# Reading a minibinder interface on a Streptomyces DUF385 protein

The target is a DUF385 domain-containing protein from Streptomyces, and the sequence shown may be one domain of it.

Target sequence: MSPTARPLIELGRPGDEGLPDNAAVIAALSAPAPGPMAQRLLLLHFTGRRTGRAFTIPVGAHTLDEDLVLATSGNWRHNFAGGGDAEITWQGDRRPARLDLVTDPVRIANGYLRLIRLYGPAAQRRLDLTIHPDRPPTTADLRDAVERYGLSLIDVRLSAPRPPAPSHPGAQDAAGT

Starting minibinder, 69 residues: GKKSEDLTPADRRRVRELFRRLIPAMAAGSGGAEEQEAVRAELAQIYESPEEAYDDLHYFIFSNFRRNQ

This is the structural model for those sequences.
Amino acid sequence: MSPTARPLIELGRPGDEGLPDNAAVIAALSAPAPGPMAQRLLLLHFTGRRTGRAFTIPVGAHTLDEDLVLATSGNWRHNFAGGGDAEITWQGDRRPARLDLVTDPVRIANGYLRLIRLYGPAAQRRLDLTIHPDRPPTTADLRDAVERYGLSLIDVRLSAPRPPAPSHPGAQDAAGT
Amino acid sequence: GKKSEDLTPADRRRVRELFRRLIPAMAAGSGGAEEQEAVRAELAQIYESPEEAYDDLHYFIFSNFRRNQ
């Protein structure tokens, strides 16, 4: 890449003014049936390793190979280095989860490139990236962004939802799937 | 209906107003169901698909929390 050219991938997009109140967003995502507009976001509940303080933050939910993945460059991600326990509220259901920070830059770059291809025109909004239209992005472009901005992925293993109180003949646990 | 990139400035102002109505209606759960439906109906007149609206709402919510981390 020439020294005067901008990188193809940049972190962030121009912000909009008049953003919503954070407490209202958390309340909306905590509702028992939050509706289809909230299908793209979950609440992550965790305890900070250094402080012992509880945090609740909204995070974009992504799927790779049928597995739930979080995409972030936020400093909170370091709480999950080496793995960590948390809870996730998604679709009105709060479940225990195991979160593992992915540290291999090649895996992160490949994961982001796959999400970009999956989302197509929505990728910039879904990942909070600027993706310049000059040419299709490559793994090298994403590795550059990992180095510049600390783009990261977190693998999530969600516990199975609890079954409804009444049992039915033929009901089965999630282990058979 | 329009893609997000094709919204006029007037469309963007209306959409932001609709999102500000939608978030409290979602927080109210069943008590906000009529307002949620009314907002979704107006968004359907602006956007070419519900998915375009959902992606803009996601960004509207996400960008605020990202900035505070």

The target's site combines nonpolar residues, including Leu19, Pro20, Val25, Ala28, Met37 and Leu41, with charged ones such as Arg13, Asp16, Arg40, Arg125 and Asp128. The binder meets it mainly through helices 1 and 3.

All structures and binding effects here come from computation, not measurement. Each variant is compared with its parent, the best design so far. Contacts can shift between models even where a residue is unchanged.

## The target's loops and the binder's aromatic residues

Is predicted binding better after R20S, or not?

Prediction: Not better; about the same. Arg20, on binder helix 1, only grazes target Glu17 and Gly18, and the short serine finds no lasting contact. There seems to be little to lose here, and the starting design remains the parent.

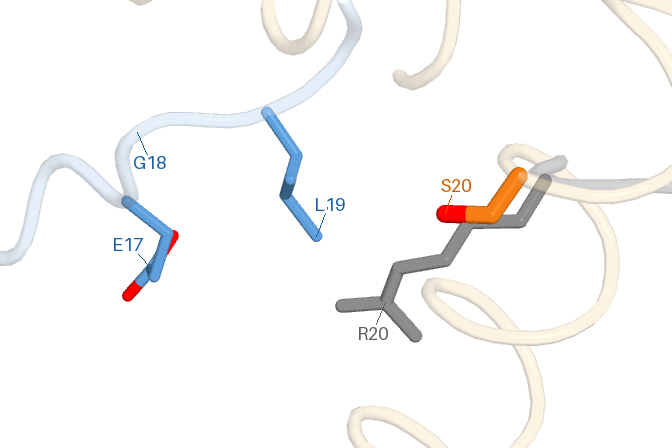
R20S beside target Glu17, Gly18 and Leu19, with the old side chain gray, the new one orange and the target's residues blue. Throughout, dashed lines are the polar contacts of just the one model drawn; the text counts only contacts that most of the models share.

Is Y59W tolerated without loss of predicted affinity?

Prediction: Yes, with affinity about unchanged. On binder helix 3, both rings rest against target Arg13 and Arg125. Tyr59 hydrogen-bonds to the Arg13 backbone, whereas tryptophan bonds to target Asp128, which may be an even trade. The parent stays.

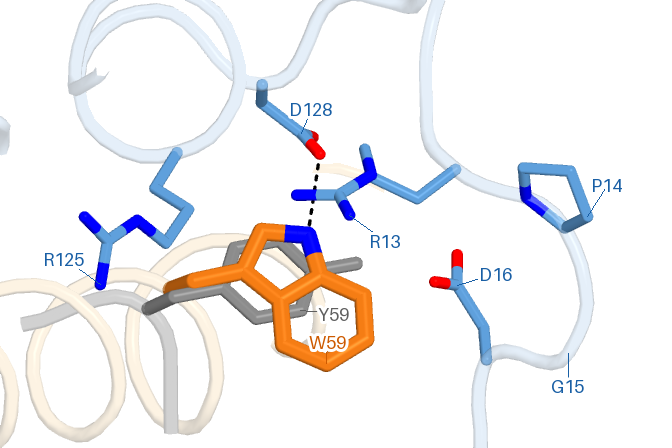
Y59W with target Arg13, Asp16, Arg125 and Asp128.

If we swap in F65D, is the binder expected to hold on any differently?

Prediction: Not really, so the parent stays. Phe65 on binder helix 3 lies against target Asn22, Val25, Ile26 and Pro58. Aspartate instead hydrogen-bonds to target Thr72 and Trp76, perhaps making up for the lost packing.

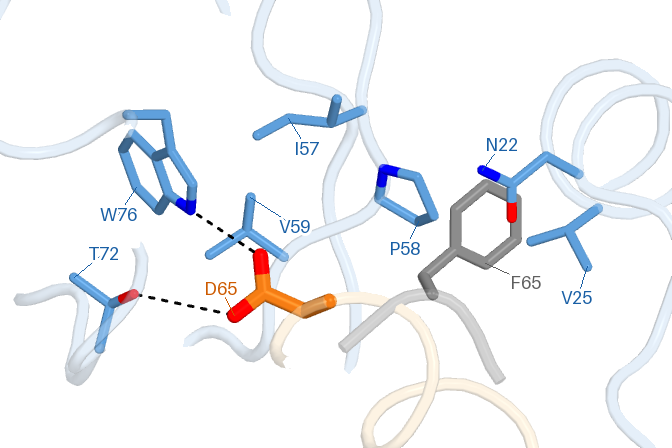
F65D with target Asn22, Val25, Pro58, Thr72 and Trp76.

Does Y54F tend to improve or spoil modelled binding?

Prediction: It seems to do neither. With or without its hydroxyl, this ring on binder helix 3 meets target Pro36, Met37 and Arg40, suggesting that the ring does the work. Tyrosine is retained.

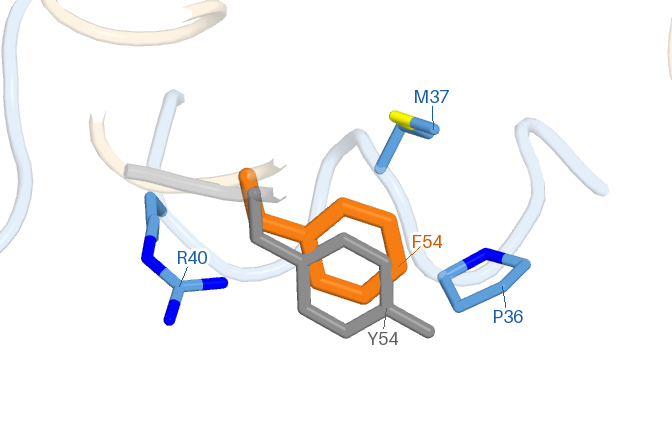
Y54F with target Pro36, Met37 and Arg40.

Is F62I bad news for predicted binding?

Prediction: No, good news: binding improves. Isoleucine on binder helix 3 touches target Asp128, as phenylalanine does. Nearby, binder His58 gains a hydrogen bond to the backbone of target Arg126, so the smaller side chain may let the helix settle more favorably. Binder Ile61 also reaches target Met37, though that happens in neutral variants too. This variant becomes the parent.

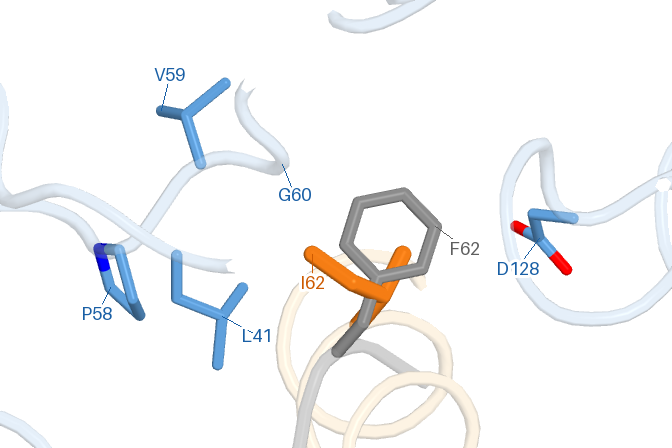
F62I with target Leu41, Pro58, Gly60 and Asp128.

Is computed binding better after F65L?

Prediction: No, it is much the same. In this parent, binder Phe65 leans on target Pro58, and leucine does likewise. An aromatic ring appears unnecessary for that contact. The substitution is not carried forward.

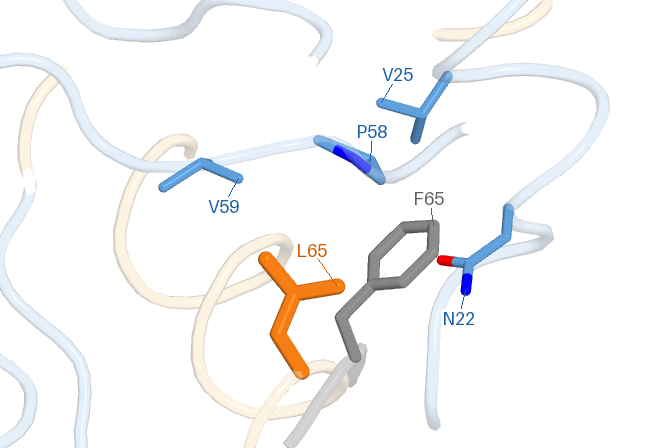
F65L with target Asn22, Val25, Pro58 and Val59.

## Nonpolar surfaces and the binder's tail

Can the binder take M26I without losing predicted affinity?

Prediction: Yes, and affinity even improves. Met26 on binder helix 1 contacts target Met37 in the parent, while isoleucine sits against target Ala28 and Pro34. A branched, less flexible side chain may fit these small nonpolar residues while giving up less freedom of motion. M26I joins F62I in the parent.

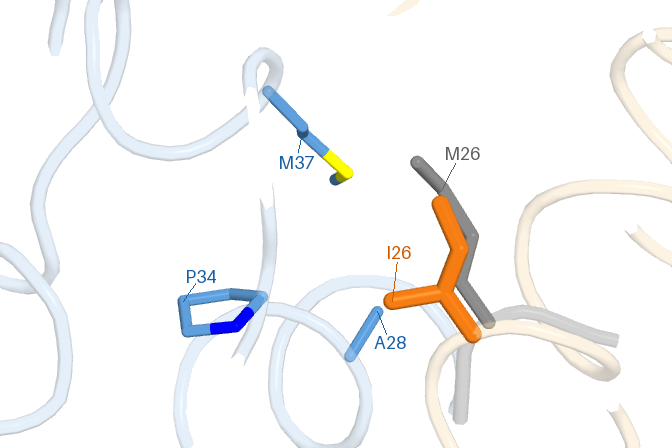
M26I with target Ala28, Pro34 and Met37.

With Q69M swapped in, does the modelled hold on the target change?

Prediction: Not really; much as before. The binder's last residue, Gln69, only brushes target Trp76. Methionine lies against target Ile57 and Trp76, and its backbone hydrogen-bonds to that of target Asn75. The added contacts do not explain the flat result, and the parent stays.

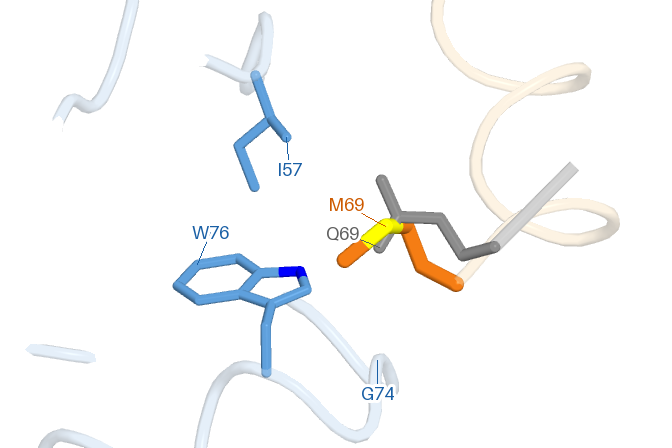
Q69M with target Ile57, Gly74 and Trp76.

Would F60L be expected to improve binding or spoil it?

Prediction: It improves it. Phe60 on binder helix 3 meets target Gly18 and Pro20, and leucine keeps the Pro20 contact. Binder Ile23 gains contact with that proline as binder Asn64 loses it, and binder Arg66 stops packing against target Asp128. Leucine may fit the target loop more easily, but these mixed changes give no clear cause. F60L is carried forward.

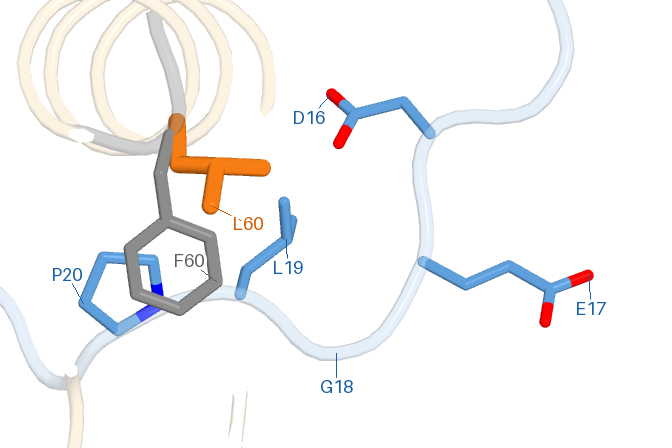
F60L with target Gly18, Leu19 and Pro20.

## Around the target's charged residues

Does Y54F spell trouble for predicted binding in this newer parent?

Prediction: No, the news is neutral. Either binder ring again rests on target Pro36, Met37 and Arg40. The hydroxyl therefore looks dispensable in both backgrounds, and the parent keeps Tyr54.

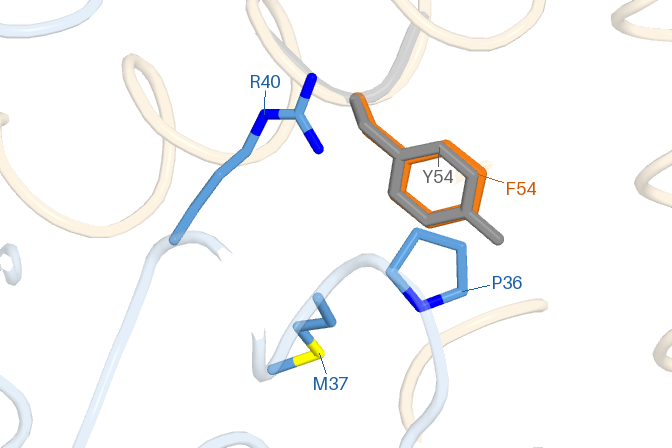
Y54F beside target Pro36, Met37 and Arg40.

Is modelled binding better after Y59T, or not?

Prediction: Not better; essentially unchanged. Binder Tyr59 now touches target Arg13, Asp16 and Arg125, while threonine reaches only Arg125. The ring's wider reach apparently adds little. The parent stays.

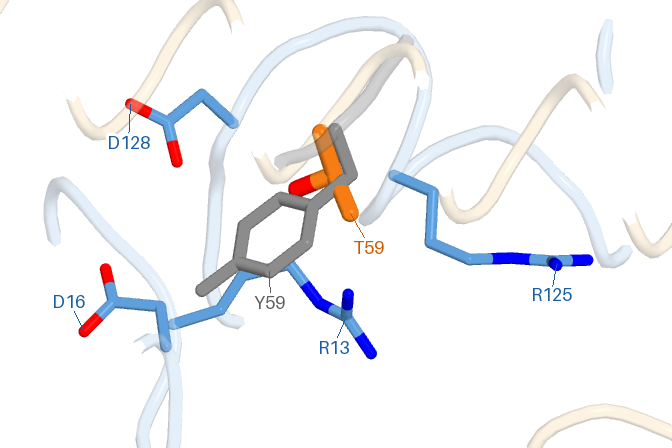
Y59T with target Arg13, Asp16, Arg125 and Asp128.

Are Y59Q and I61V together tolerated without loss of computed affinity?

Prediction: Yes, with affinity about level. Binder Gln59 keeps contact with target Arg13 and Arg125, loses Asp16 and hydrogen-bonds to Asp128. On the same helix, Val61 retains isoleucine's contacts with target Val25, Leu41 and Pro58 and adds Pro20. Each change could be neutral, or they could cancel. Neither is kept.

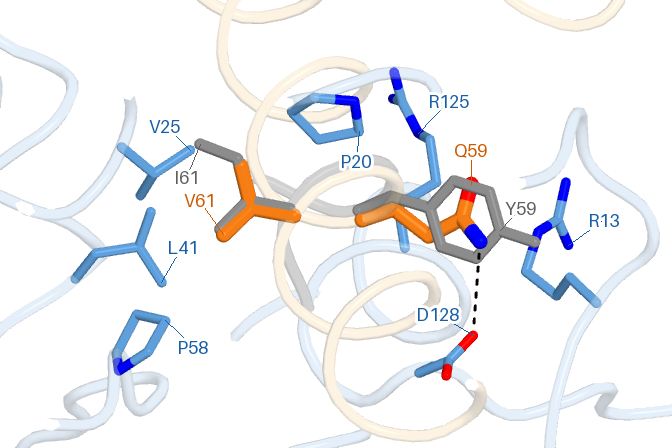
Y59Q and I61V with target Arg13, Pro20, Val25, Leu41, Arg125 and Asp128.

If we swap in E52N and Q69D, is the binder expected to hold on differently?

Prediction: Yes, its hold weakens. Glu52 on binder helix 3 forms a salt bridge and a backbone hydrogen bond with target Arg125, and neutral asparagine keeps only the hydrogen bond. At the binder's tail, Asp69 bonds to the backbone of target Asn75, which glutamine merely skims. The lost charge pair is a plausible cause, but neither substitution is tested alone. Both are dropped.

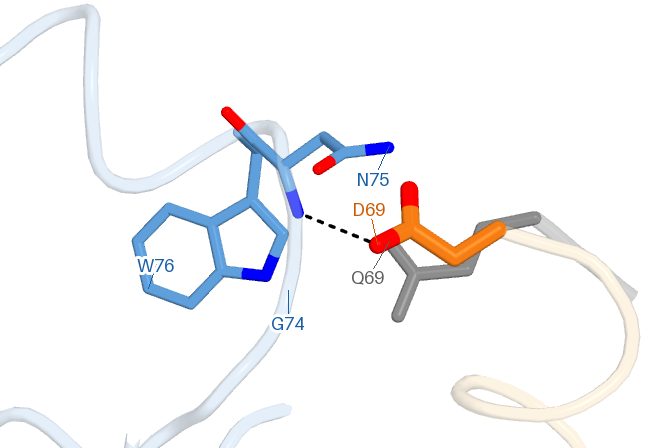
Q69D with target Gly74, Asn75 and Trp76.

Do R16K and Y59N together tend to improve or spoil predicted binding?

Prediction: They improve it. On binder helix 1, Arg16 hydrogen-bonds to the backbone of target Glu17, whereas lysine lies against target Asp16 and forms a salt bridge with it.

Binder Tyr59 packs against target Arg13, Asp16 and Arg125. Asparagine keeps the Arg125 contact and hydrogen-bonds to Arg13, Asp128 and the Arg125 backbone. Its short amide both donates and accepts hydrogen bonds, which may suit this patch of mixed charge. Meanwhile, binder Ile61 loses contact with target Pro58. Both substitutions enter the parent, and neither can be credited alone.

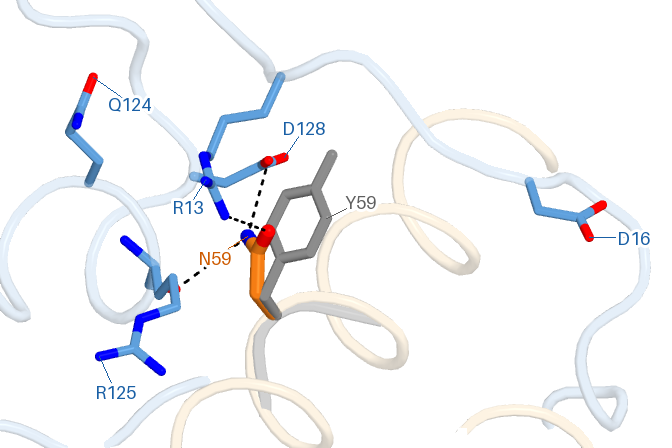
Y59N with target Arg13, Asp16, Arg125 and Asp128.

Is R20K bad news for modelled binding?

Prediction: No, it makes little difference. Binder Arg20 now rests on target Pro20 and hydrogen-bonds to the backbone of target Gly18. Lysine keeps only the Pro20 contact, suggesting that the bond contributes little. Arginine stays.

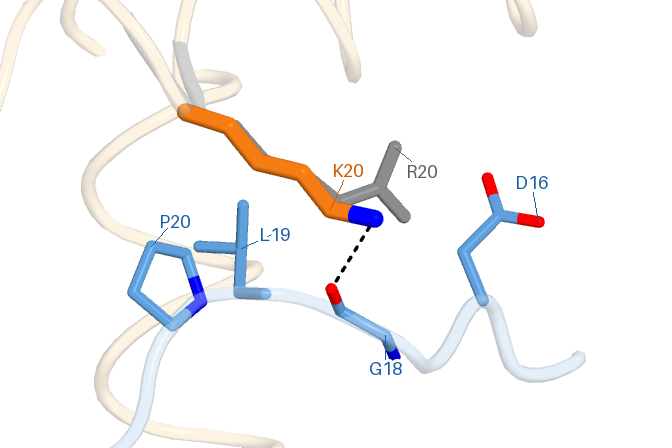
R20K with target Asp16, Gly18, Leu19 and Pro20.

## The whole interface

The best design overall carries R16K, M26I, Y59N, F60L and F62I. It is predicted to bind far better than the start, and its interface is modelled with confidence.

Final sequence: GKKSEDLTPADRRRVKELFRRLIPAIAAGSGGAEEQEAVRAELAQIYESPEEAYDDLHNLIISNFRRNQ

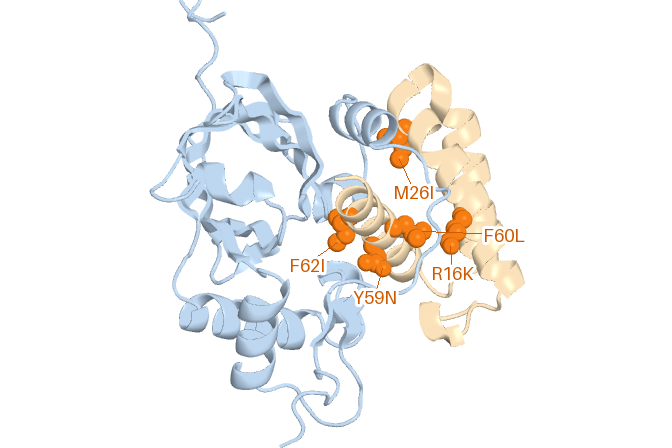
The final complex, with the target pale blue, the binder pale orange and the side chains that differ from the start as orange spheres.

What does this target want from a binder? The predictions favor branched aliphatic side chains at binder positions 26, 60 and 62: isoleucine against target Ala28 and Pro34, leucine by target Leu19 and Pro20, and isoleucine beside target Asp128. Each improves its parent as a single substitution. Binder Ile23 and Ile61 add nonpolar packing around target Val25.

On the polar side, the favored design meets target Arg125 and Arg40 with acidic binder residues Glu52, Asp55 and Asp56. Binder His58 bonds to the backbone of target Arg126, and binder Arg66 pairs with target Asp128. These roles rest on modelled contacts, since none is tested alone. The predictions also favor binder Lys16 and Asn59 as a pair, placing a positive charge by target Asp16 and a small amide between target Arg13 and Asp128.

Binder positions 20, 54 and 65 tolerate the replacements tried, and extra packing at position 69 brings no predicted gain. The predictions argue against methionine at 26, phenylalanine at 60 or 62, and removing the charge at 52 while making the tail acidic.